The target is a metal-sensitive transcriptional regulator from Chloroflexota, or possibly one domain of it. Its binding site is an almost entirely helical surface in the C-terminal half of the chain, where hydrophobic side chains lie among charged ones. All structures and binding outcomes described here come from a structure prediction model, and none has been measured.

The target sequence is: MRTSKEDALKRLSYIEGHLRGIRKMVEEDAYCVDILKQTHAIGRALDKFDEVLVRDHIGHCVPEGIRDGRDEQVLGELVQLFEVSRR

The starting design, a minibinder of 73 residues, is: SDEEEEALEFLKKENRQIFESEAAILIAEYKQAQKEGDEDKAKEILDRLFDLLIEFIEKFEKQIRAIRKEFRQ

The two are predicted to dock like this:
């Protein structure tokens, strides 16, 4: 059983449900400040989802790559994770 | 502005170089811990690598916001 996959999927399900709620708010002409509060919350949920993926990568792909002698590829991927952080 | 973009590019290059140097040290320490069979140390180093990455991402975002505030106000 893959705990990080299960956690990632649970977090995605939460985000999907939240987005459906926001869609309904827009359809019903909800106050825009209320909608923005919800989109902000989705942003934080996505940040936590990203954290799960990064922790999984470091816990599994980094050890595997080093064991296989791919040290420079591992380092390069970590630099890429840093560079793709949101602006 | 051109000055803002130049400052952001310099910041990105500098932070990338520092992160890369520190991450390379942790990877080397991890390899040594694996070679010694020290599983606890190896796990600790992976946790440090995660913390390093998160710390640099957060630091970088804060620095970007500070530069943008300075040039847009």
């Amino acid at each position: 059983m893959r705990t990080s996959k299960e956690d990632a999927l649970k977090r995605l399900s939460y985000i999907e449900g939240h987005l459906r709620g926001i869609r309904k708010m827009v359809e019903e002409d909800a106050y825009c400040v209320d909608i923005l509060k919800q989109t902000h919350a989705i942003g934080r949920a996505l940040d936590k989802f990203d954290e799960v993926l990064v922790r999984d990568h470091i816990g599994h792909c980094v050890p595997e790559g080093i064991r296989d002698g791919r040290d420079e590829q591992v380092l390069g991927e970590l630099v890429q994770l840093f560079e793709v952080s949101r602006r | 502005s051109d000055e803002e973009e130049e400052a952001l590019e310099f910041l990105k290059k500098e932070n990338r170089q520092i992160f890369e140097s520190e991450a390379a040290i942790l990877i080397a320490e991890y390899k040594q811990a694996q070679k010694e069979g020290d599983e606890d140390k190896a796990k600790e180093i992976l946790d440090r690598l995660f913390d390093l990455l998160i710390e640099f991402i957060e630091k970088f975002e804060k620095q970007i916001r500070a530069i943008r505030k300075e040039f847009r106000q």

Two binder helices meet the site. The first sets F19, I27 and Y30 against a target surface that includes P63, I66, L75, L78, V79 and F82, while binder R16 and K31 form salt bridges with target E83 and D71. The second brings L46, L49 and F50 to the region of target V54, I58 and L78, and gathers L53, F56, I57 and F60 around target F82. Each variant is made from the best design so far and compared with it, and its mutations are carried forward only if it improves on that design.

With A23R, in the first helix, predicted affinity falls sharply. The alanine only grazes target L75, and with arginine there the model cannot place the binder with confidence. A long, charged side chain probably finds neither room nor a polar partner beside this leucine.

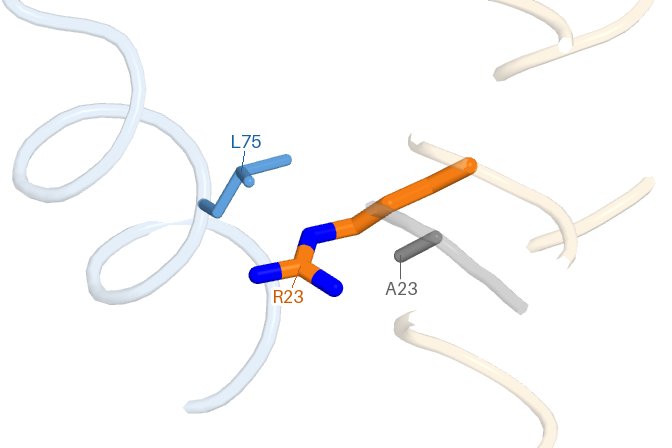
A23R beside target L75, with the old side chain in gray, the new one in orange and the target in blue. Each close-up shows one of several predicted models, with close polar atoms joined by dashes; the text goes by what most predictions agree on, which may be fewer bonds.

The variant L49R/I57S, in the second helix, is a far poorer predicted binder. Binder L49 originally rests on target L78, and I57 on target F82, whereas the variant has no reliable pose. Burying a charge against leucine is a plausible cause, although its effect cannot be separated from that of the small, polar serine.

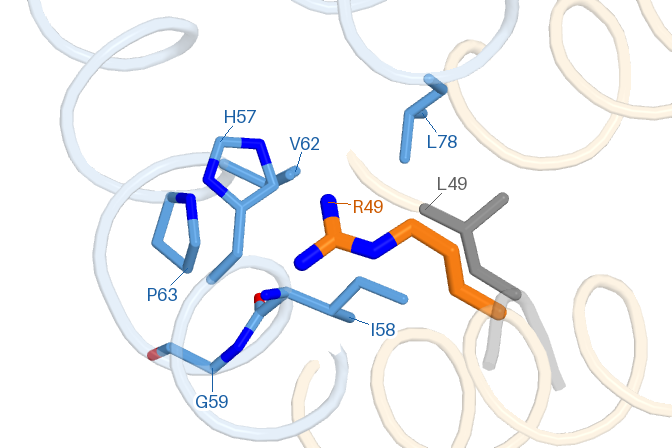
L49R, with the variant laid onto the earlier design's pose, among target H57, I58, G59, V62, P63 and L78.

K12Q leaves predicted affinity about where it was. The lysine, in the first helix, sits near the like charge of target R87, and the neutral glutamine just brushes target F82, E83 and R86. Any repulsion relieved seems to be small, perhaps because flexible side chains at the end of the site can avoid each other.

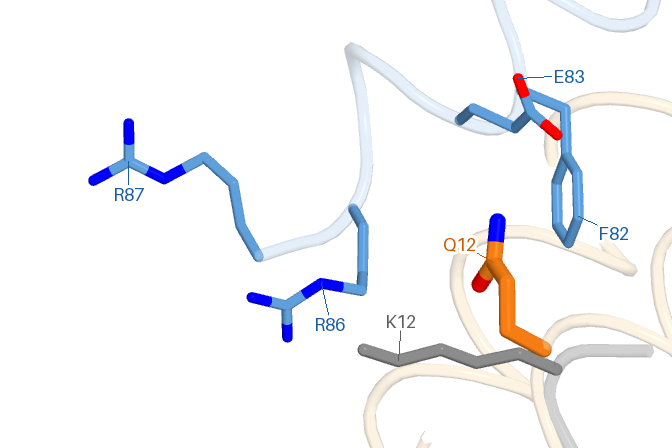
K12Q near target F82, E83, R86 and R87.

In the second helix, F50Y is predicted to be harmless, though it brings no gain. Phenylalanine lies against target E51, V54, R55 and I58, and tyrosine keeps these contacts except the one with E51. The shared aromatic ring appears to do the useful work.

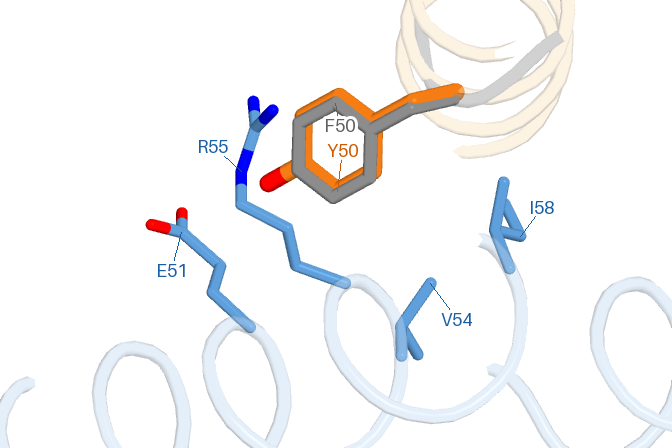
F50Y with target E51, V54, R55 and I58.

L46W makes the design much less likely to bind, by the model. This second-helix leucine fits against target I58 and P63, and its replacement leaves the complex without a dependable arrangement. Tryptophan is also hydrophobic, so the likelier difficulty is fitting its large, rigid ring into the space.

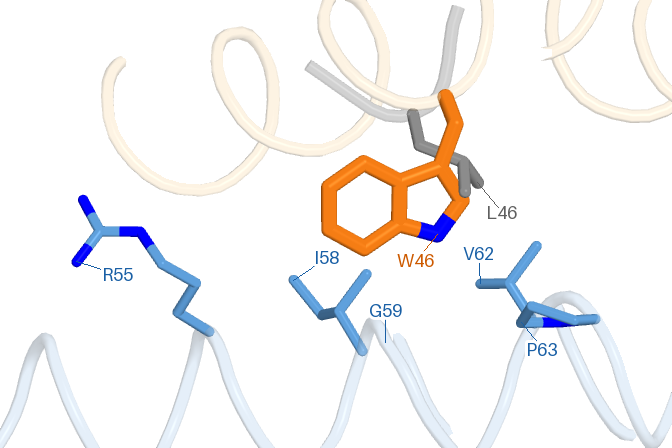
L46W among target R55, I58, G59, V62 and P63.

For L49K/E61Y, the modelled interaction gets much weaker. Beforehand, binder L49 contacts target L78 and binder E61 scarcely reaches target R86; afterwards, the binder's placement is uncertain. Neither mutation is tested alone, but the resemblance to L49R/I57S suggests that a positive charge suits position 49 poorly.

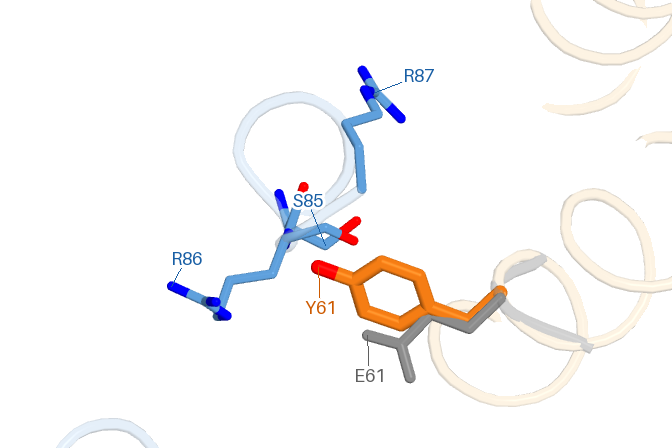
E61Y, with the variant superposed on the earlier design's pose, near target S85, R86 and R87.

R68I, late in the second helix, has little effect on predicted affinity. Arginine makes a glancing contact with target R87, and isoleucine has no consistent partner. Elsewhere, binder K12 gains a backbone hydrogen bond with target R86, binder I27 and I49's predecessor L49 reach target L78 and I58 respectively, and binder F60 leaves target F82, all without net benefit.

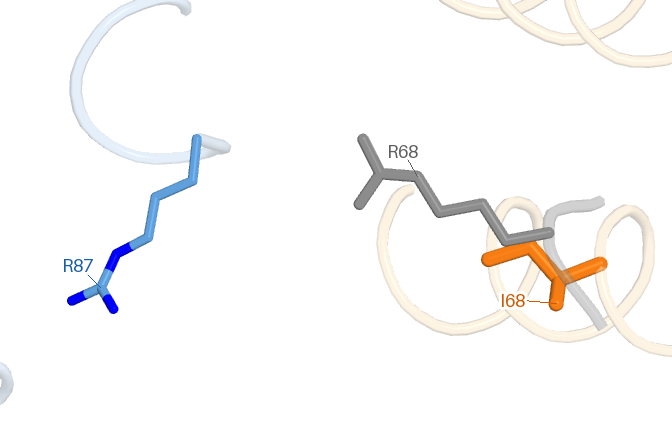
R68I near target R87.

The charge reversal K12E gives neither a better nor a poorer predicted binder. Glutamate could in principle turn repulsion from target R87 into attraction, but it forms no lasting contact with the target. Together with K12Q, this suggests that the charge at position 12 matters little.

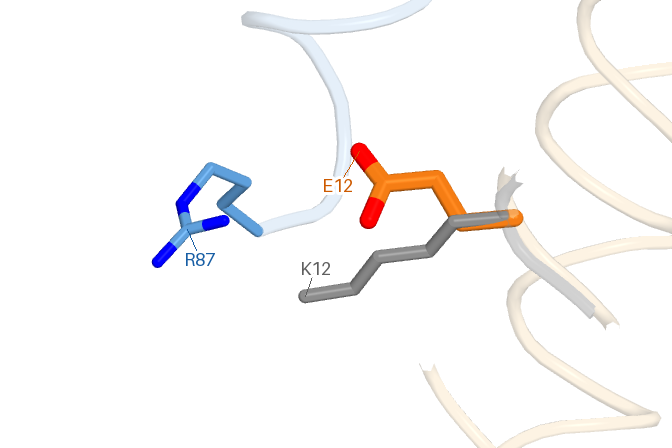
K12E near target R87.

With I57T, predicted affinity rises, and this variant becomes the best design so far. Isoleucine leans on target F82, whereas threonine meets target S85. Binder F60 moves from target F82 to R86, binder K12 also reaches R86, and binder I27 gains target L78. Threonine keeps the branched shape of isoleucine but is smaller and bears a hydroxyl, which may better suit the boundary where the site turns from hydrophobic to polar.

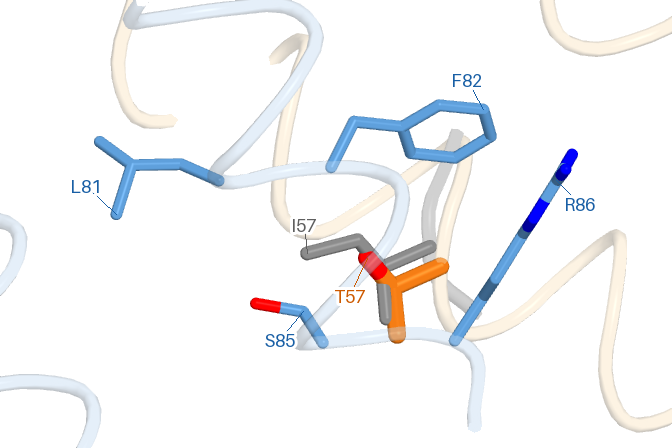
I57T with target L81, F82, S85 and R86.

On this background, F50Y/F60N leaves the modelled interaction about as strong as before. Tyrosine again gives up target E51, and position 60 exchanges target R86 for F82. Neighbouring contacts rearrange, with binder R16 replacing N15 against target F82 and binder E61 reaching target R87. These gains may offset the losses.

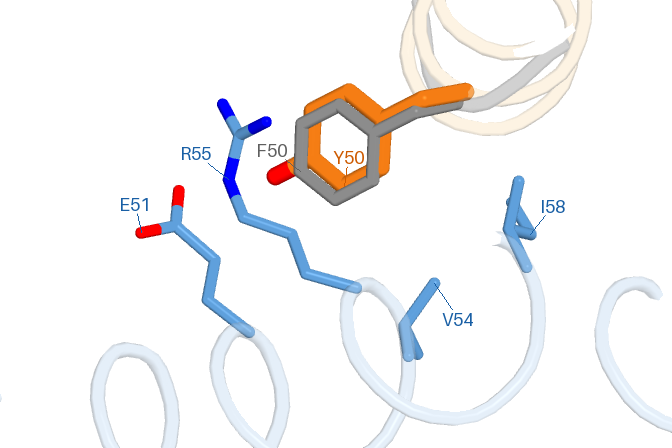
The F50Y mutation of F50Y/F60N, with target E51, V54, R55 and I58.

F50I is predicted to be harmful. Isoleucine retains target R55 and I58 but loses both E51 and V54. Since tyrosine loses E51 at no evident cost, the difference probably lies in reaching V54, which a broad ring manages and a shorter, branched side chain does not.

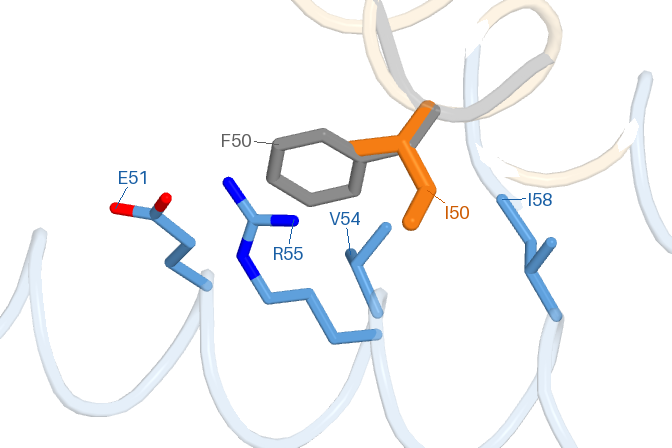
F50I with target E51, V54, R55 and I58.

After K31R, in the first helix, predicted affinity holds steady. Arginine preserves the lysine's contact with target I66 and its salt bridge with target D71, and adds a hydrogen bond to the I66 backbone. Binder I27 and Q34 also gain target D71 and R67 respectively. Either positive side chain apparently serves, and the extra contacts bring no clear advantage.

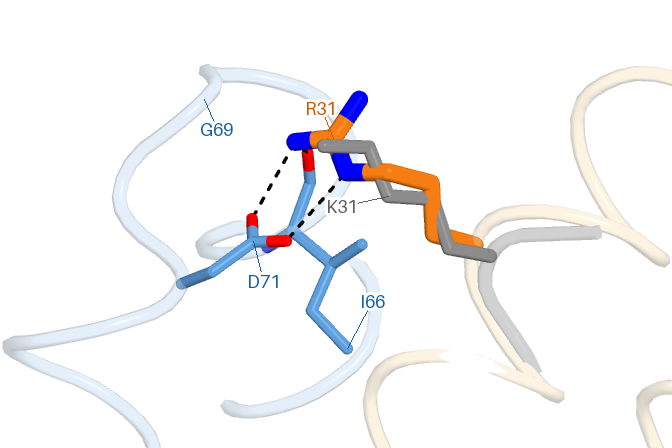
K31R with target I66, G69 and D71.

E61H/I64V is about as likely to bind, by the model, as the best design so far. Where glutamate only skims target S85, histidine lies against target R86 and R87 and hydrogen bonds to the backbone of S85 and R87. Position 64 makes no stable target contact with either side chain. Binder K12 and F60 both lose target R86, however, which may cancel what histidine adds.

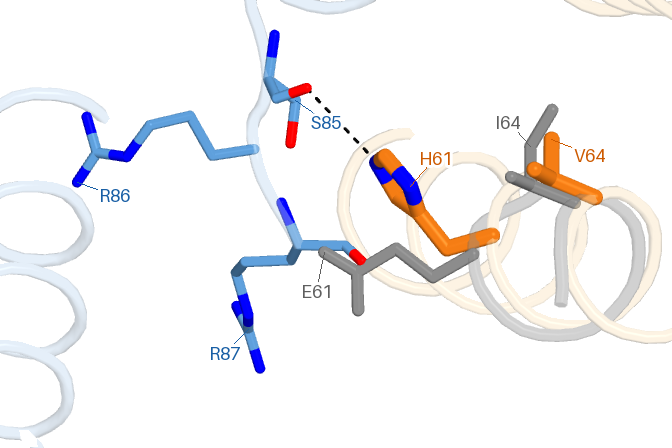
E61H/I64V near target S85, R86 and R87.

E20K/F56E yields a better predicted binder, and both mutations join I57T in the best design so far. Position 20 still touches target L75 and V79, and position 56 still touches target F82, so the contacts do not explain the gain. Lysine and glutamate can both lay their methylene groups against hydrophobic residues, and the altered charges may help, but neither mutation can be credited alone.

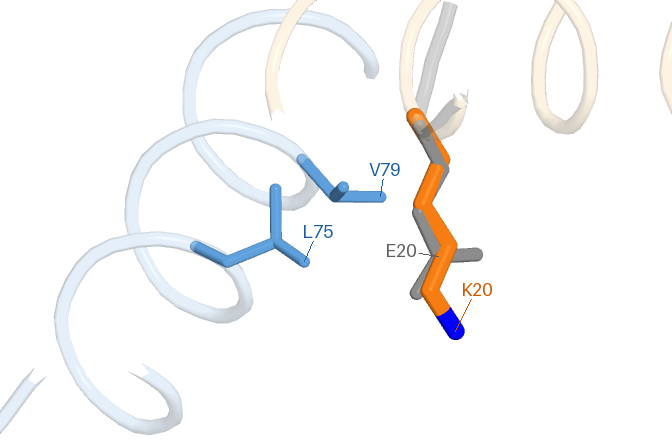
E20K beside target L75 and V79.

The pair L46N/F60W is predicted to be harmless, without being helpful. Leucine covers target I58, V62 and P63, while asparagine keeps only I58 and hydrogen bonds to its backbone. Tryptophan maintains the phenylalanine's contact with target R86 and adds a hydrogen bond to the backbone of target R87. Set beside L46W, this suggests that position 46 accepts polarity more readily than bulk, although F60W could be masking a cost.

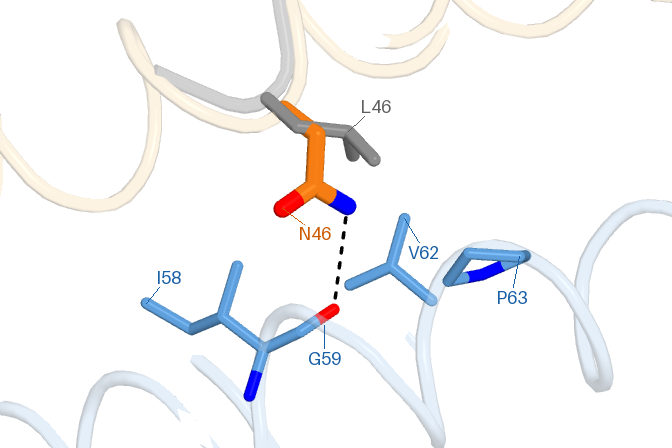
L46N among target I58, G59, V62 and P63.

With L49I/E61H, the modelled interaction gets stronger, and both mutations are carried forward. Isoleucine keeps target I58 and L78 but releases V62, and binder L46 loses target I58. Histidine replaces a marginal contact with target R87 by a hydrogen bond to the backbone of target R86. Keeping position 49 hydrophobic while securing the target's C-terminal end is a plausible explanation. However, E61H brings no gain in its earlier pairing with I64V, so the credit stays with the combination.

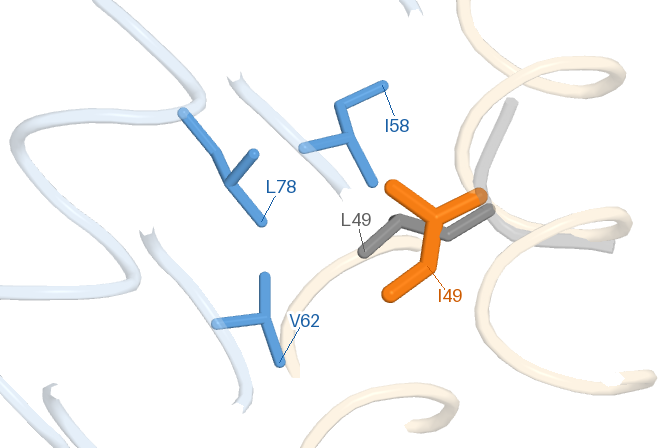
L49I with target I58, V62 and L78.

When F60N is made alone in this design, predicted affinity falls steeply. Phenylalanine rests against target R86, but asparagine finds no steady partner, and the binder shifts on the target. Binder K12 and N15 lose their hydrogen bonds with target R86, and N15 also leaves target F82. The ring probably supports this network. Because the same mutation is tolerated earlier alongside F50Y, its cost seems to depend on the surrounding sequence.

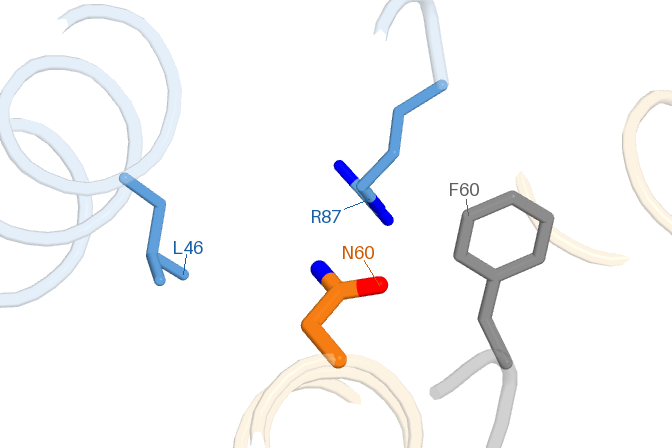
F60N, with the old binder laid onto the new pose, and the target's L46 and R87.

K31R/F60N is also far less likely to bind, by the model. Before the change, binder K31 engages target I66 and D71, and binder F60 engages target R86; after it, no trustworthy pose emerges. Given the results for each single mutation, F60N is the probable cause, and arginine does not compensate for it.

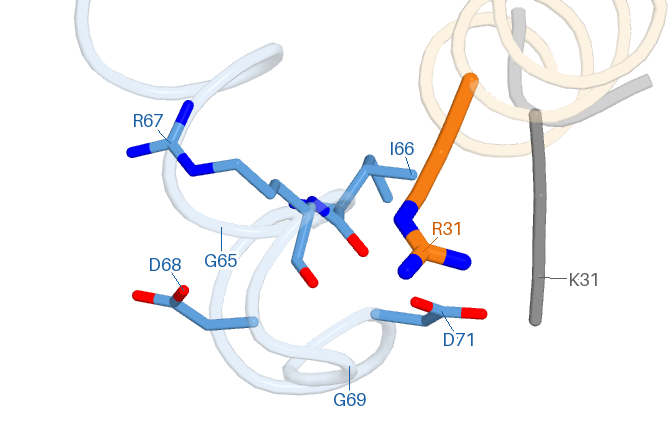
K31R, with the variant laid onto the earlier design's pose, near target G65, I66, R67, D68, G69 and D71.

Y30V/F50Y leaves predicted affinity essentially unchanged. In the first helix, Y30 spans target V62, P63 and I66, whereas valine reaches only I66. Position 50 again loses target E51, and the salt bridge between binder D47 and target R55 disappears. Neighbours may make up the difference, since binder I27 gains target I66, and binder Q34 contacts target R67 and hydrogen bonds to the backbone of target P63.

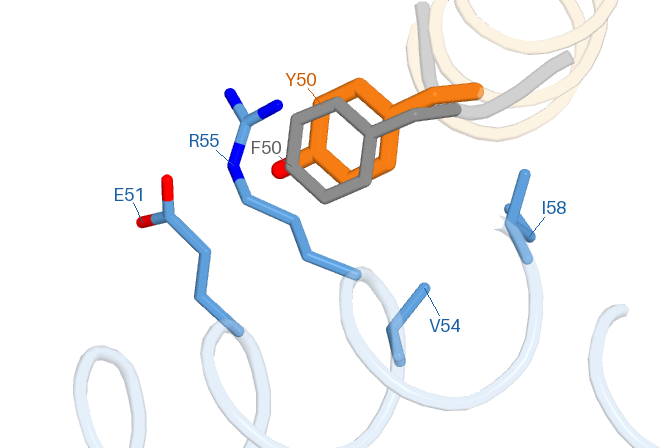
The F50Y mutation of Y30V/F50Y, with target E51, V54, R55 and I58.

The best design overall carries E20K/L49I/F56E/I57T/E61H. It is a far better predicted binder than the starting design, and its interface is modelled with confidence.

Its sequence is: SDEEEEALEFLKKENRQIFKSEAAILIAEYKQAQKEGDEDKAKEILDRIFDLLIEETEKFHKQIRAIRKEFRQ

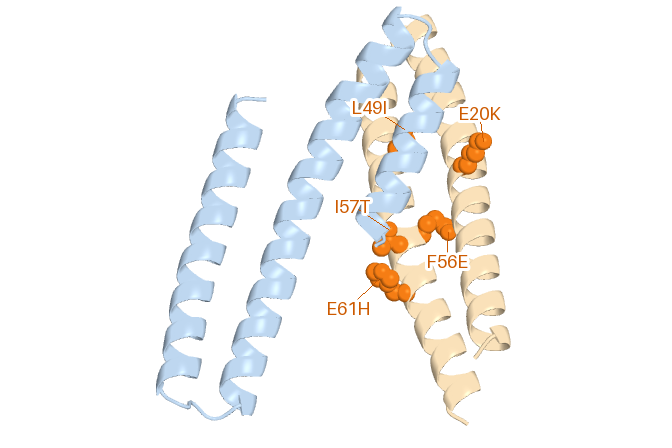
The final complex, with the target in pale blue, the binder in pale orange and the side chains that differ from the start as orange spheres.

The predictions favor a binder that covers the target's hydrophobic surface from V54 to F82 with closely fitting side chains. In the first helix, F19 and I27 together cover target V74, L75, L78, V79 and F82; in the second, I49, F50 and L53 cover target V54, I58, L78, L81 and F82. The roles of binder F19, I27 and L53 rest on contacts alone, as they are never mutated. Position 49 fares best with an aliphatic residue, and position 50 with an aromatic ring that reaches target V54. Around this core, the modelled interface is polar, with binder R16, K31 and D47 pairing with target E83, D71 and R55, and lysine at 20 and glutamate at 56 are favored as a pair. Near target R86, the preferred arrangement is threonine at 57, an aromatic residue at 60 and, together with I49, histidine at 61.

The predictions argue against arginine at binder position 23, tryptophan at 46, isoleucine at 50, probably any positive charge at 49, and asparagine at 60 once the network around target R86 is in place. They are largely indifferent to the mutations tried at positions 12, 30, 64 and 68, and to the choice of lysine or arginine at 31.